# Side-chain changes in a minibinder against a peptidase M60 domain-containing protein

The target is a peptidase M60 domain-containing protein from Sphingobacteriaceae, and the sequence shown may be one domain of it. The site is mostly helical, with aromatic and aliphatic side chains among polar and charged ones.

Target sequence: MTANNSWPKLTTYFQKNIADRNFNLGDNDLKMIMFHQLWLGFGDDFYIKLSKTTRENRPAVSTDAEKMRYFMLSACQIAQKDLSDFFRKWGFKVDESVYTAIADLNLPAPMQDLTTLRD

Starting minibinder, 88 residues: MEEIKKFIEEKGLDDVKKKLKELGKEGIDADELFDIVEALYDKVEKTEKDPEKIKEWFALRIYLAMFAAMKLFMGLSAEEVKKYLEKF

Predicted structure:
Amino acid sequence: MTANNSWPKLTTYFQKNIADRNFNLGDNDLKMIMFHQLWLGFGDDFYIKLSKTTRENRPAVSTDAEKMRYFMLSACQIAQKDLSDFFRKWGFKVDESVYTAIADLNLPAPMQDLTTLRD
Amino acid sequence: MEEIKKFIEEKGLDDVKKKLKELGKEGIDADELFDIVEALYDKVEKTEKDPEKIKEWFALRIYLAMFAAMKLFMGLSAEEVKKYLEKF
Repeated sequence: MTANNSWPKLTTYFQKNIADRNFNLGDNDLKMIMFHQLWLGFGDDFYIKLSKTTRENRPAVSTDAEKMRYFMLSACQIAQKDLSDFFRKWGFKVDESVYTAIADLNLPAPMQDLTTLRD
Repeated sequence: MEEIKKFIEEKGLDDVKKKLKELGKEGIDADELFDIVEALYDKVEKTEKDPEKIKEWFALRIYLAMFAAMKLFMGLSAEEVKKYLEKF
């Protein structure tokens, strides 16, 4: 089912300098790789917890920036890891206050560089 | 919703894939996708006994879970949802 031909897109994208990356402008197949790496790193129920938390909280997010902030913070809380380096390496173009809020969670960094995960 | 969960519990992989394609044509929201992912969790963990089929159910669950998250946070249109579900 996951016979995904998008891995060459990851290779091409990560050849750019980090400053030249813009996840927000990436195509959906590339964006799906980011979500896939989170699954590889954190296992089966990561997205089920994300779904349940989001449905219970009913966040009043309407803009892309608000959705990205909610996702980034929720992902860190669910994984119990500071994912700042992962998001920066992916080129998440968000207000720096999002990264400050992540740091305030006082979570450990992941034990591995999730951007290197593939199957 | 309860109807789709029971359908997934009772039916095989091909029937479920066909149903997902039909739902994509009608329009499916992220809540419905997450409900389907939960039902597929039970299929993988409780209902299906054939190890090779368990792998297939597992792969479908993971794909749909990632897809639902992308739809919810990255703004997939109804047409993009339909396109992804037609791959089945």

The structures and binding outcomes here are all computed, with no laboratory measurements behind them. Each trial makes one change to the binder and is compared with the parent, the best design up to that point.

## Trial 1: M1L

Gain, loss or no change from M1L?

Prediction: No change. The binder's first residue lies in a loop and makes no lasting contact with the target as either methionine or leucine. The starting design remains the parent.

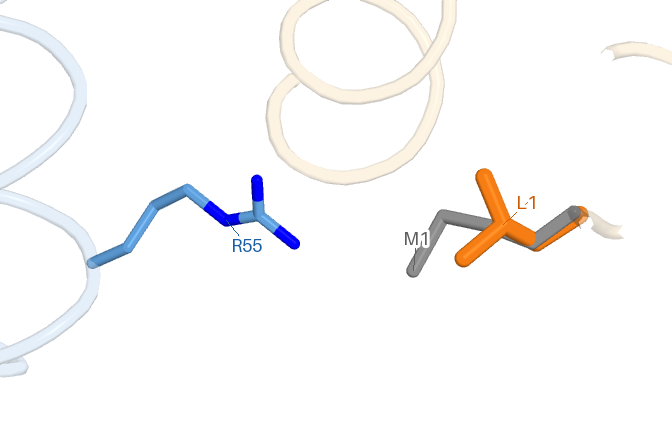
M1L, with the old side chain in gray, the new one in orange and target Arg55 in blue. Here and below, any dashes link polar atoms that lie close in one sampled model; the text counts only contacts that most of the models share.

## Trial 2: E38I

Compared with the parent, does the E38I version bind the target better?

Prediction: Yes, modelled binding improves. Glu38, on binder helix 3, only grazes target Arg55, whereas Ile38 rests against target Ser51 and Lys52. Nearby, binder Asp31 and Asp35 gain packing against Arg55, though some contacts elsewhere drop away. A branched nonpolar side chain probably covers this stretch of target helix better than a carboxylate does. E38I is carried forward.

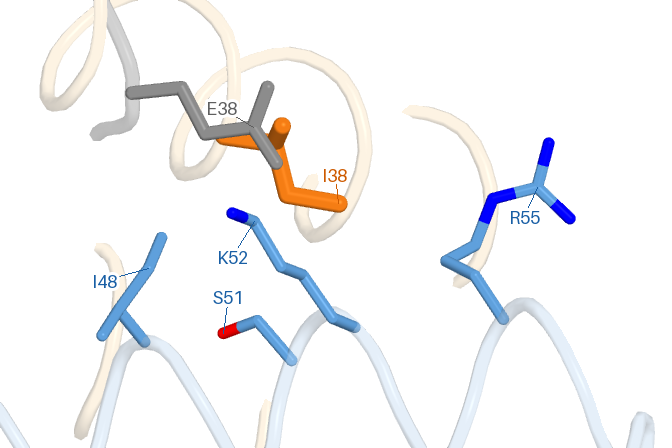
E38I with target Ile48, Ser51, Lys52 and Arg55.

## Trial 3: Y84N

Does Y84N hurt binding?

Prediction: Yes, it is expected to hurt. Tyr84, on binder helix 5, lies against target Asn28 and hydrogen-bonds to target Asp29. The shorter asparagine just brushes Asn28. Those lost contacts may matter in this parent, but they do not establish that the position needs a ring. Tyr84 stays.

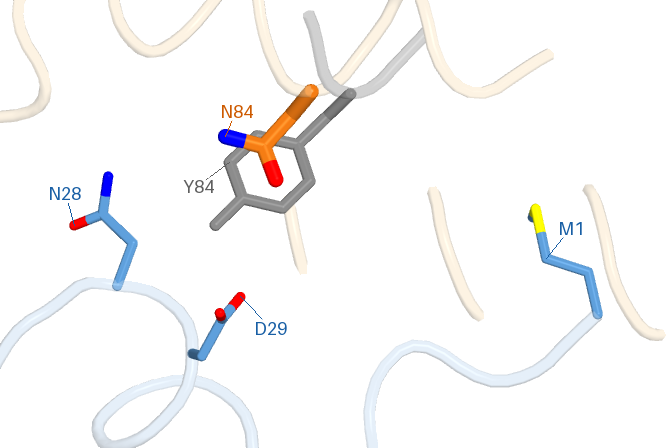
Y84N with target Met1, Asn28 and Asp29.

## Trial 4: L72R

Does L72R favor binding or disfavor it?

Prediction: It favors binding in the model. Leu72, on binder helix 4, scarcely reaches target Thr54 and Lys67. Arg72 hydrogen-bonds to the backbone of Pro59 in a target loop. Binder Phe73 also gains contact with target Thr54, while binder Asp31 loses its salt bridge to target Arg55. Arginine's length likely lets it reach a backbone oxygen, to which a leucine side chain cannot bond. L72R is kept.

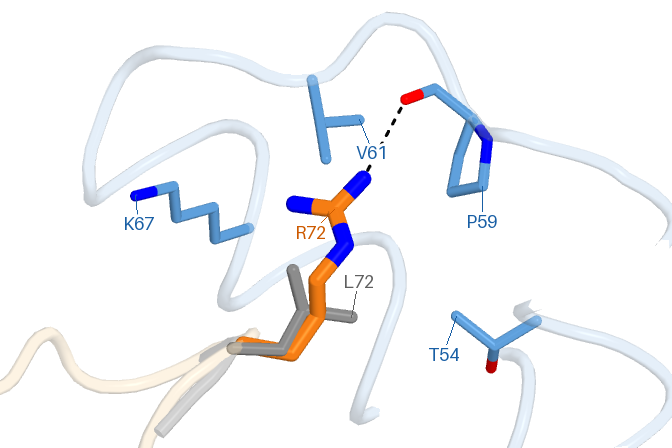
L72R with target Thr54, Pro59, Val61 and Lys67.

## Trial 5: M66K

If we introduce M66K, should we expect the binder to improve?

Prediction: Yes, improvement is expected. Met66, on binder helix 4, sits against target Phe35, His36 and Tyr47. Lys66 keeps that packing, extends it to target Met32 and hydrogen-bonds to His36. Lysine's carbon chain apparently stands in for methionine while its amine finds a polar partner. Binder Tyr41 also gains a hydrogen bond to target Asp44. M66K joins the parent.

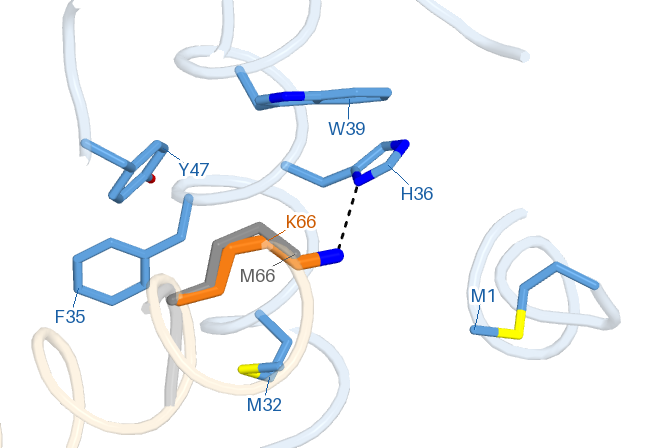
M66K with target Met32, Phe35, His36 and Tyr47.

## Trial 6: M70Y

What does M70Y do to complex formation?

Prediction: Complex formation is predicted to be disfavored. Met70, on binder helix 4, fits against target Asn28, Lys31, Met32 and Phe35. Tyrosine retains these neighbors and adds a hydrogen bond to Asn28, but binder Tyr63 and Lys66 both lose contact with Met32. The rigid ring may crowd a spot that suits a flexible chain. Met70 stays.

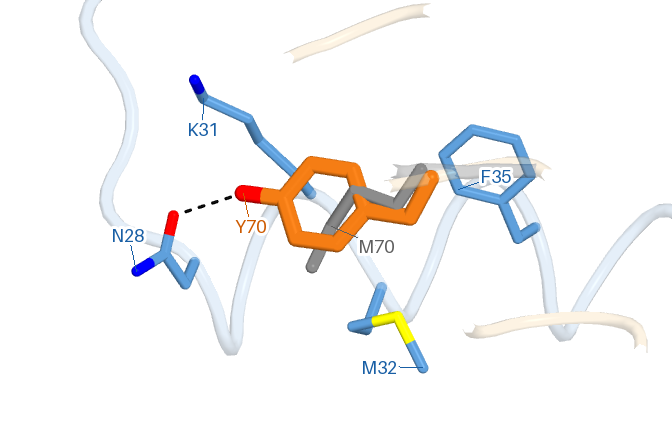
M70Y with target Asn28, Lys31, Met32 and Phe35.

## Trial 7: F34Y

Is F34Y a gain, a loss or no change?

Prediction: A loss. Phe34, on binder helix 3, covers target Ser51, Thr54 and Arg55. Tyr34 no longer lies against Arg55, and the backbone hydrogen bond between binder Asp31 and that arginine also goes. The added hydroxyl seems to disturb the local fit, and a new salt bridge from binder Lys87 to target Asp29 does not appear to compensate. Phe34 is retained.

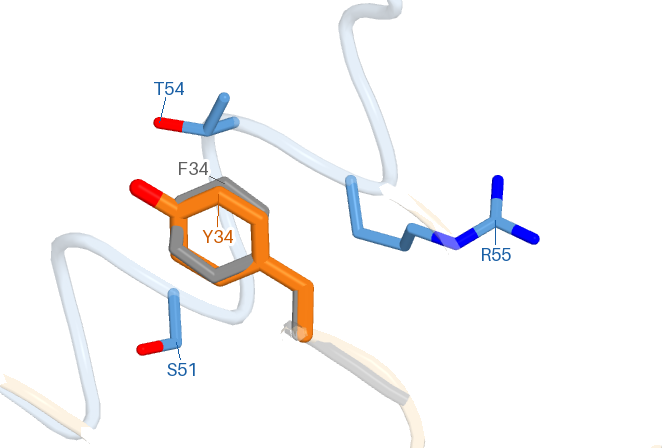
F34Y with target Ser51, Thr54 and Arg55.

## Trial 8: D31E

Does the D31E version bind better than the parent?

Prediction: No, computed binding is on a par. At this position on binder helix 3, either acid leans on target Arg55 and shares a backbone hydrogen bond with it, so the extra carbon seems to matter little. A salt bridge appears between binder Asp42 and target Lys52 without evident benefit. The parent keeps Asp31.

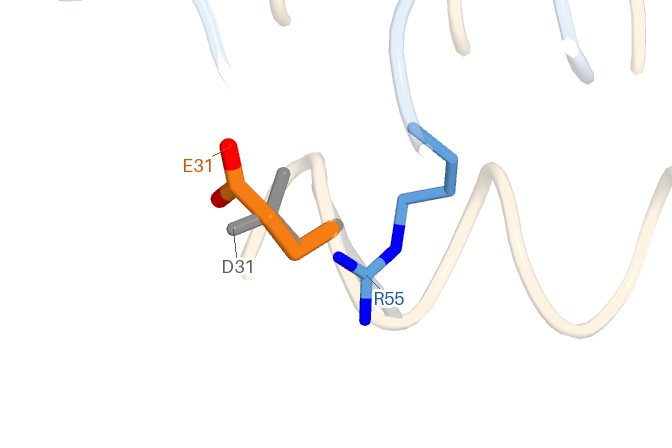
D31E with target Arg55.

## Trial 9: R61I

Does R61I harm binding?

Prediction: No, it is predicted to help. Arg61, on binder helix 4, forms a salt bridge with target Asp44. Ile61 gives this up and only skims target Ile48. Around it, binder Ile62 settles against Asp44, binder Tyr41 trades its Asp44 contacts for packing against target Lys52, and binder Asp31 regains its salt bridge to target Arg55. The benefit may come from this rearrangement more than from isoleucine's own contact. R61I is carried forward.

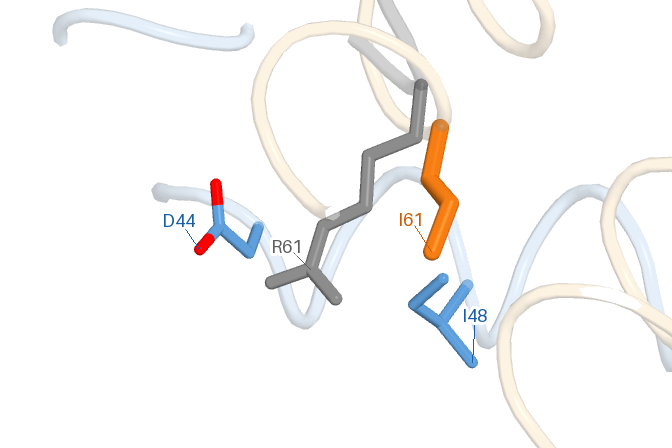
R61I with target Asp44 and Ile48.

## Trial 10: F73Y

Is binding favored or disfavored by F73Y?

Prediction: Neither, it seems. Phe73, on binder helix 4, nestles against target Lys67, Tyr70 and Phe71. Tyrosine preserves this packing and hydrogen-bonds to target Thr54. Losses elsewhere, including binder Met74's contact with target Met68, may offset the new bond. Phe73 stays.

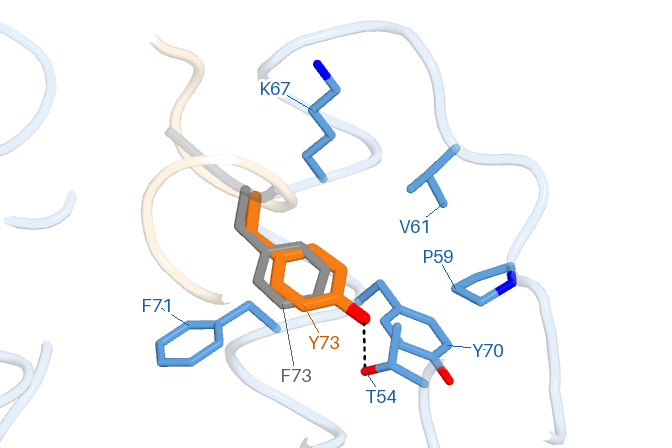
F73Y with target Thr54, Lys67, Tyr70 and Phe71.

## Trial 11: K83H

Should we expect K83H to improve the binder?

Prediction: No, expect no meaningful change. Neither lysine nor histidine at this position on binder helix 5 holds a consistent contact with the target. Binder Met70 and Leu76 lose packing against target Lys31 and Asn28, respectively, at no apparent cost. The parent is unchanged.

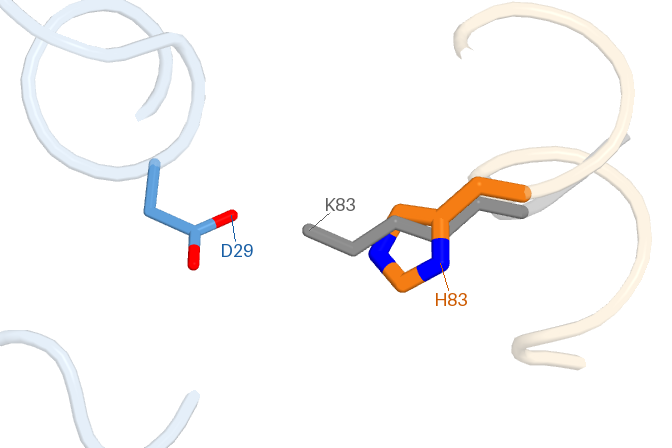
K83H with target Asp29.

## Trial 12: Y63S

How does Y63S affect formation of the complex?

Prediction: It is predicted to leave complex formation unaffected. Tyr63, on binder helix 4, rests on the target's Met1, whereas serine hydrogen-bonds to that residue's backbone. Chain ends are often adaptable, which may explain why such different side chains fare alike. Tyr63 stays.

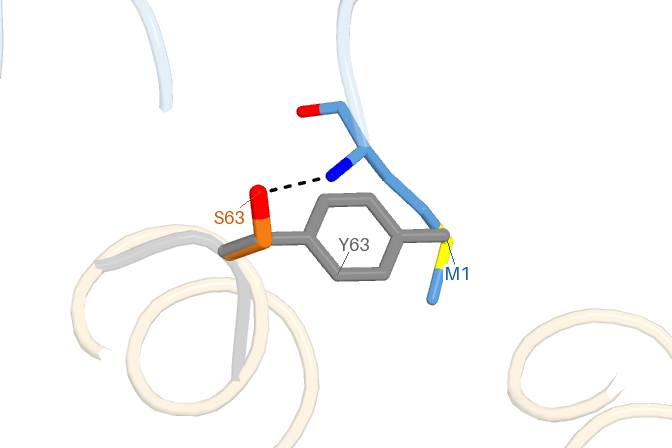
Y63S with target Met1.

## Trial 13: F67I

Gain, loss or no change with F67I?

Prediction: Gain. Both phenylalanine and isoleucine at this position on binder helix 4 make only glancing contact with target Met32, so the direct contacts do not explain the result. Elsewhere, binder Val37 meets target Ser51 and binder Ile62 meets target Tyr47, while binder Lys87 loses its salt bridge to target Asp29. A shift in how the helices sit is one possible cause. F67I is kept.

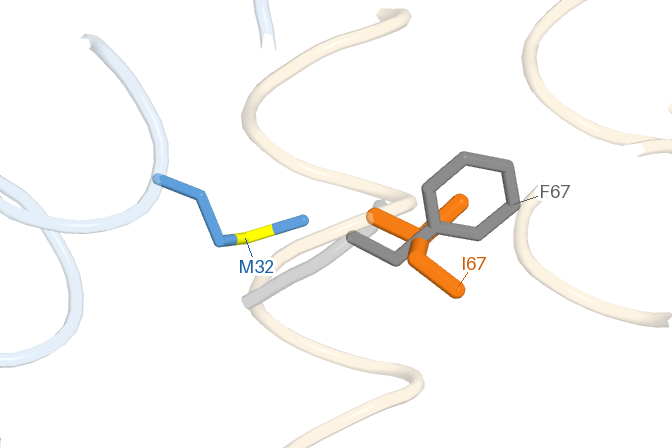
F67I with target Met32.

## Trial 14: Y84S

Set against the parent, does Y84S improve binding?

Prediction: No, modelled binding is about level. Binder Tyr84 now lies against target Asn28 and Met32 and hydrogen-bonds to target Asp29. Serine gives up all of this, while binder Met74 gains contacts with target Lys31 and Phe92. Losing the ring therefore cannot by itself explain the decline with Y84N, which is made in a different parent. Tyr84 remains.

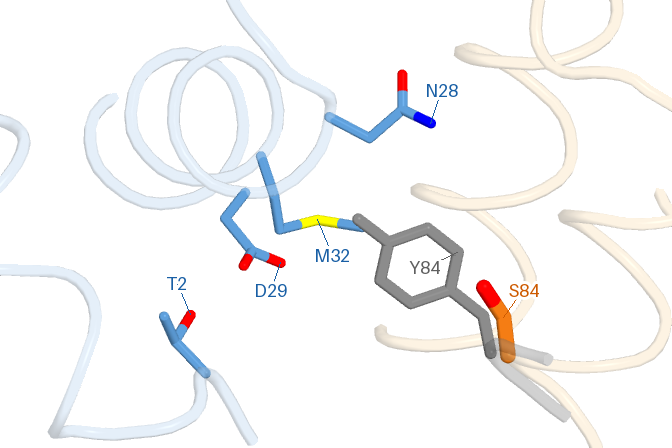
Y84S with target Thr2, Asn28, Asp29 and Met32.

## Trial 15: F73I

Does F73I hurt binding?

Prediction: Yes, predicted binding suffers. Binder Phe73 spans target Lys67, Tyr70 and Phe71. Isoleucine keeps Phe71 and picks up target Phe35, but leaves Lys67 and Tyr70. Binder Arg72 also loses a hydrogen bond to the backbone of target Val61, and binder Met74 loses Phe35. Since tyrosine is tolerated here, a broad aromatic ring probably suits this patch. Phe73 is retained.

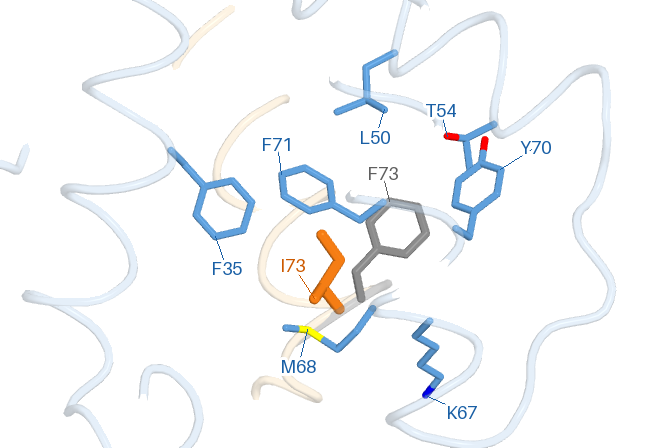
F73I with target Phe35, Lys67, Tyr70 and Phe71.

## Trial 16: M70Q

Does M70Q favor or disfavor binding?

Prediction: Apparently neither. Like binder Met70, glutamine lies against target Met32 and Phe35. It replaces packing against target Asn28 with a hydrogen bond to that residue's backbone, and also reaches target Lys31. Together with M70Y, this suggests that a slender, flexible shape matters more here than polarity. The parent keeps Met70.

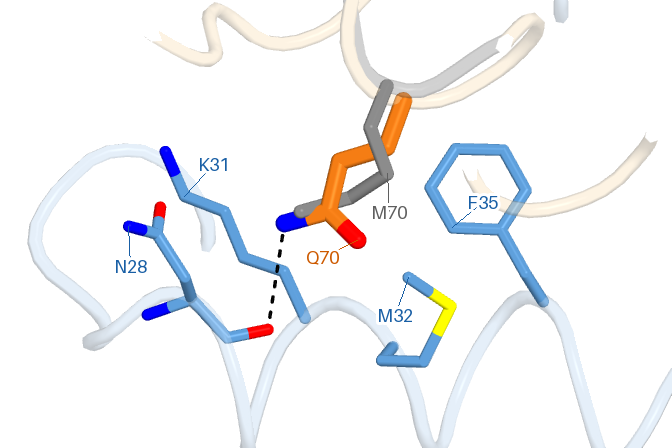
M70Q with target Asn28, Lys31, Met32 and Phe35.

## Trial 17: Y84W

If we introduce Y84W, should the binder improve?

Prediction: No, expect much the same result. Tryptophan covers target Asn28, Asp29 and Met32 but lacks binder Tyr84's hydrogen bonds to Asp29. With serine also on a par, this parent seems fairly indifferent to size at position 84. The change is not kept.

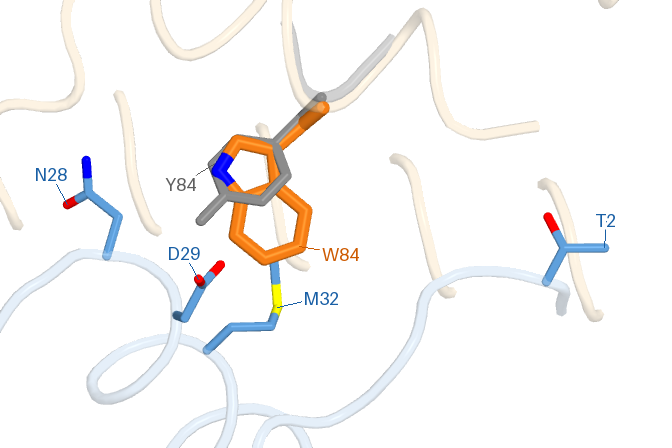
Y84W with target Thr2, Asn28, Asp29 and Met32.

## The best design

The best design of the series carries E38I, R61I, M66K, F67I and L72R. It is predicted to be far better than the start, and its interface is modelled with confidence.

Final sequence: MEEIKKFIEEKGLDDVKKKLKELGKEGIDADELFDIVIALYDKVEKTEKDPEKIKEWFALIIYLAKIAAMKRFMGLSAEEVKKYLEKF

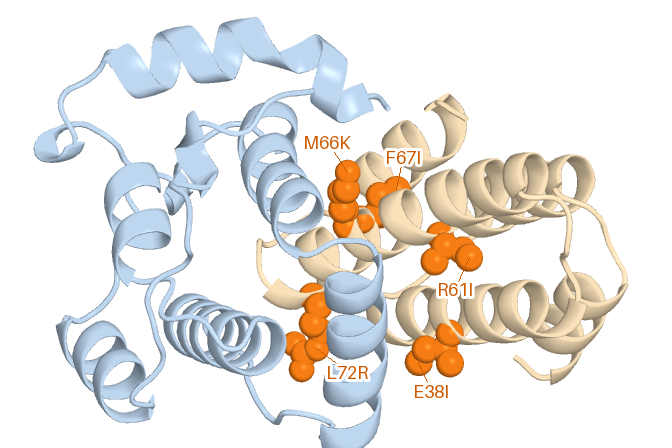
The whole final complex, with the target in pale blue, the binder in pale orange and side chains that differ from the start as orange spheres.

## What this target wants from a binder

The predictions favor an interface carried mainly by binder helices 3 and 4. On helix 3, the acids Asp31 and Asp35 pair with target Arg55, while phenylalanine at 34 and isoleucine at 38 cover the target helix from Ser51 to Arg55.

On helix 4, they favor lysine at 66, which combines packing against aromatic rings with a hydrogen bond to target His36. Position 70 suits a flexible methionine or glutamine, and 72 an arginine that reaches the backbone of target Pro59 and Val61. Position 73 suits an aromatic ring against target Tyr70 and Phe71. Just beyond it, binder Met74 lies among target Phe23, Phe35, Met68 and Phe71, though no trial tests its importance. Isoleucine is favored at binder positions 61 and 67, probably for indirect reasons.

The predictions argue against tyrosine at binder positions 34 and 70, isoleucine at 73 and, in the parent where it is tried, asparagine at 84. They do not reliably reward an extra hydrogen bond or salt bridge, so each is best weighed against what happens to the surrounding packing.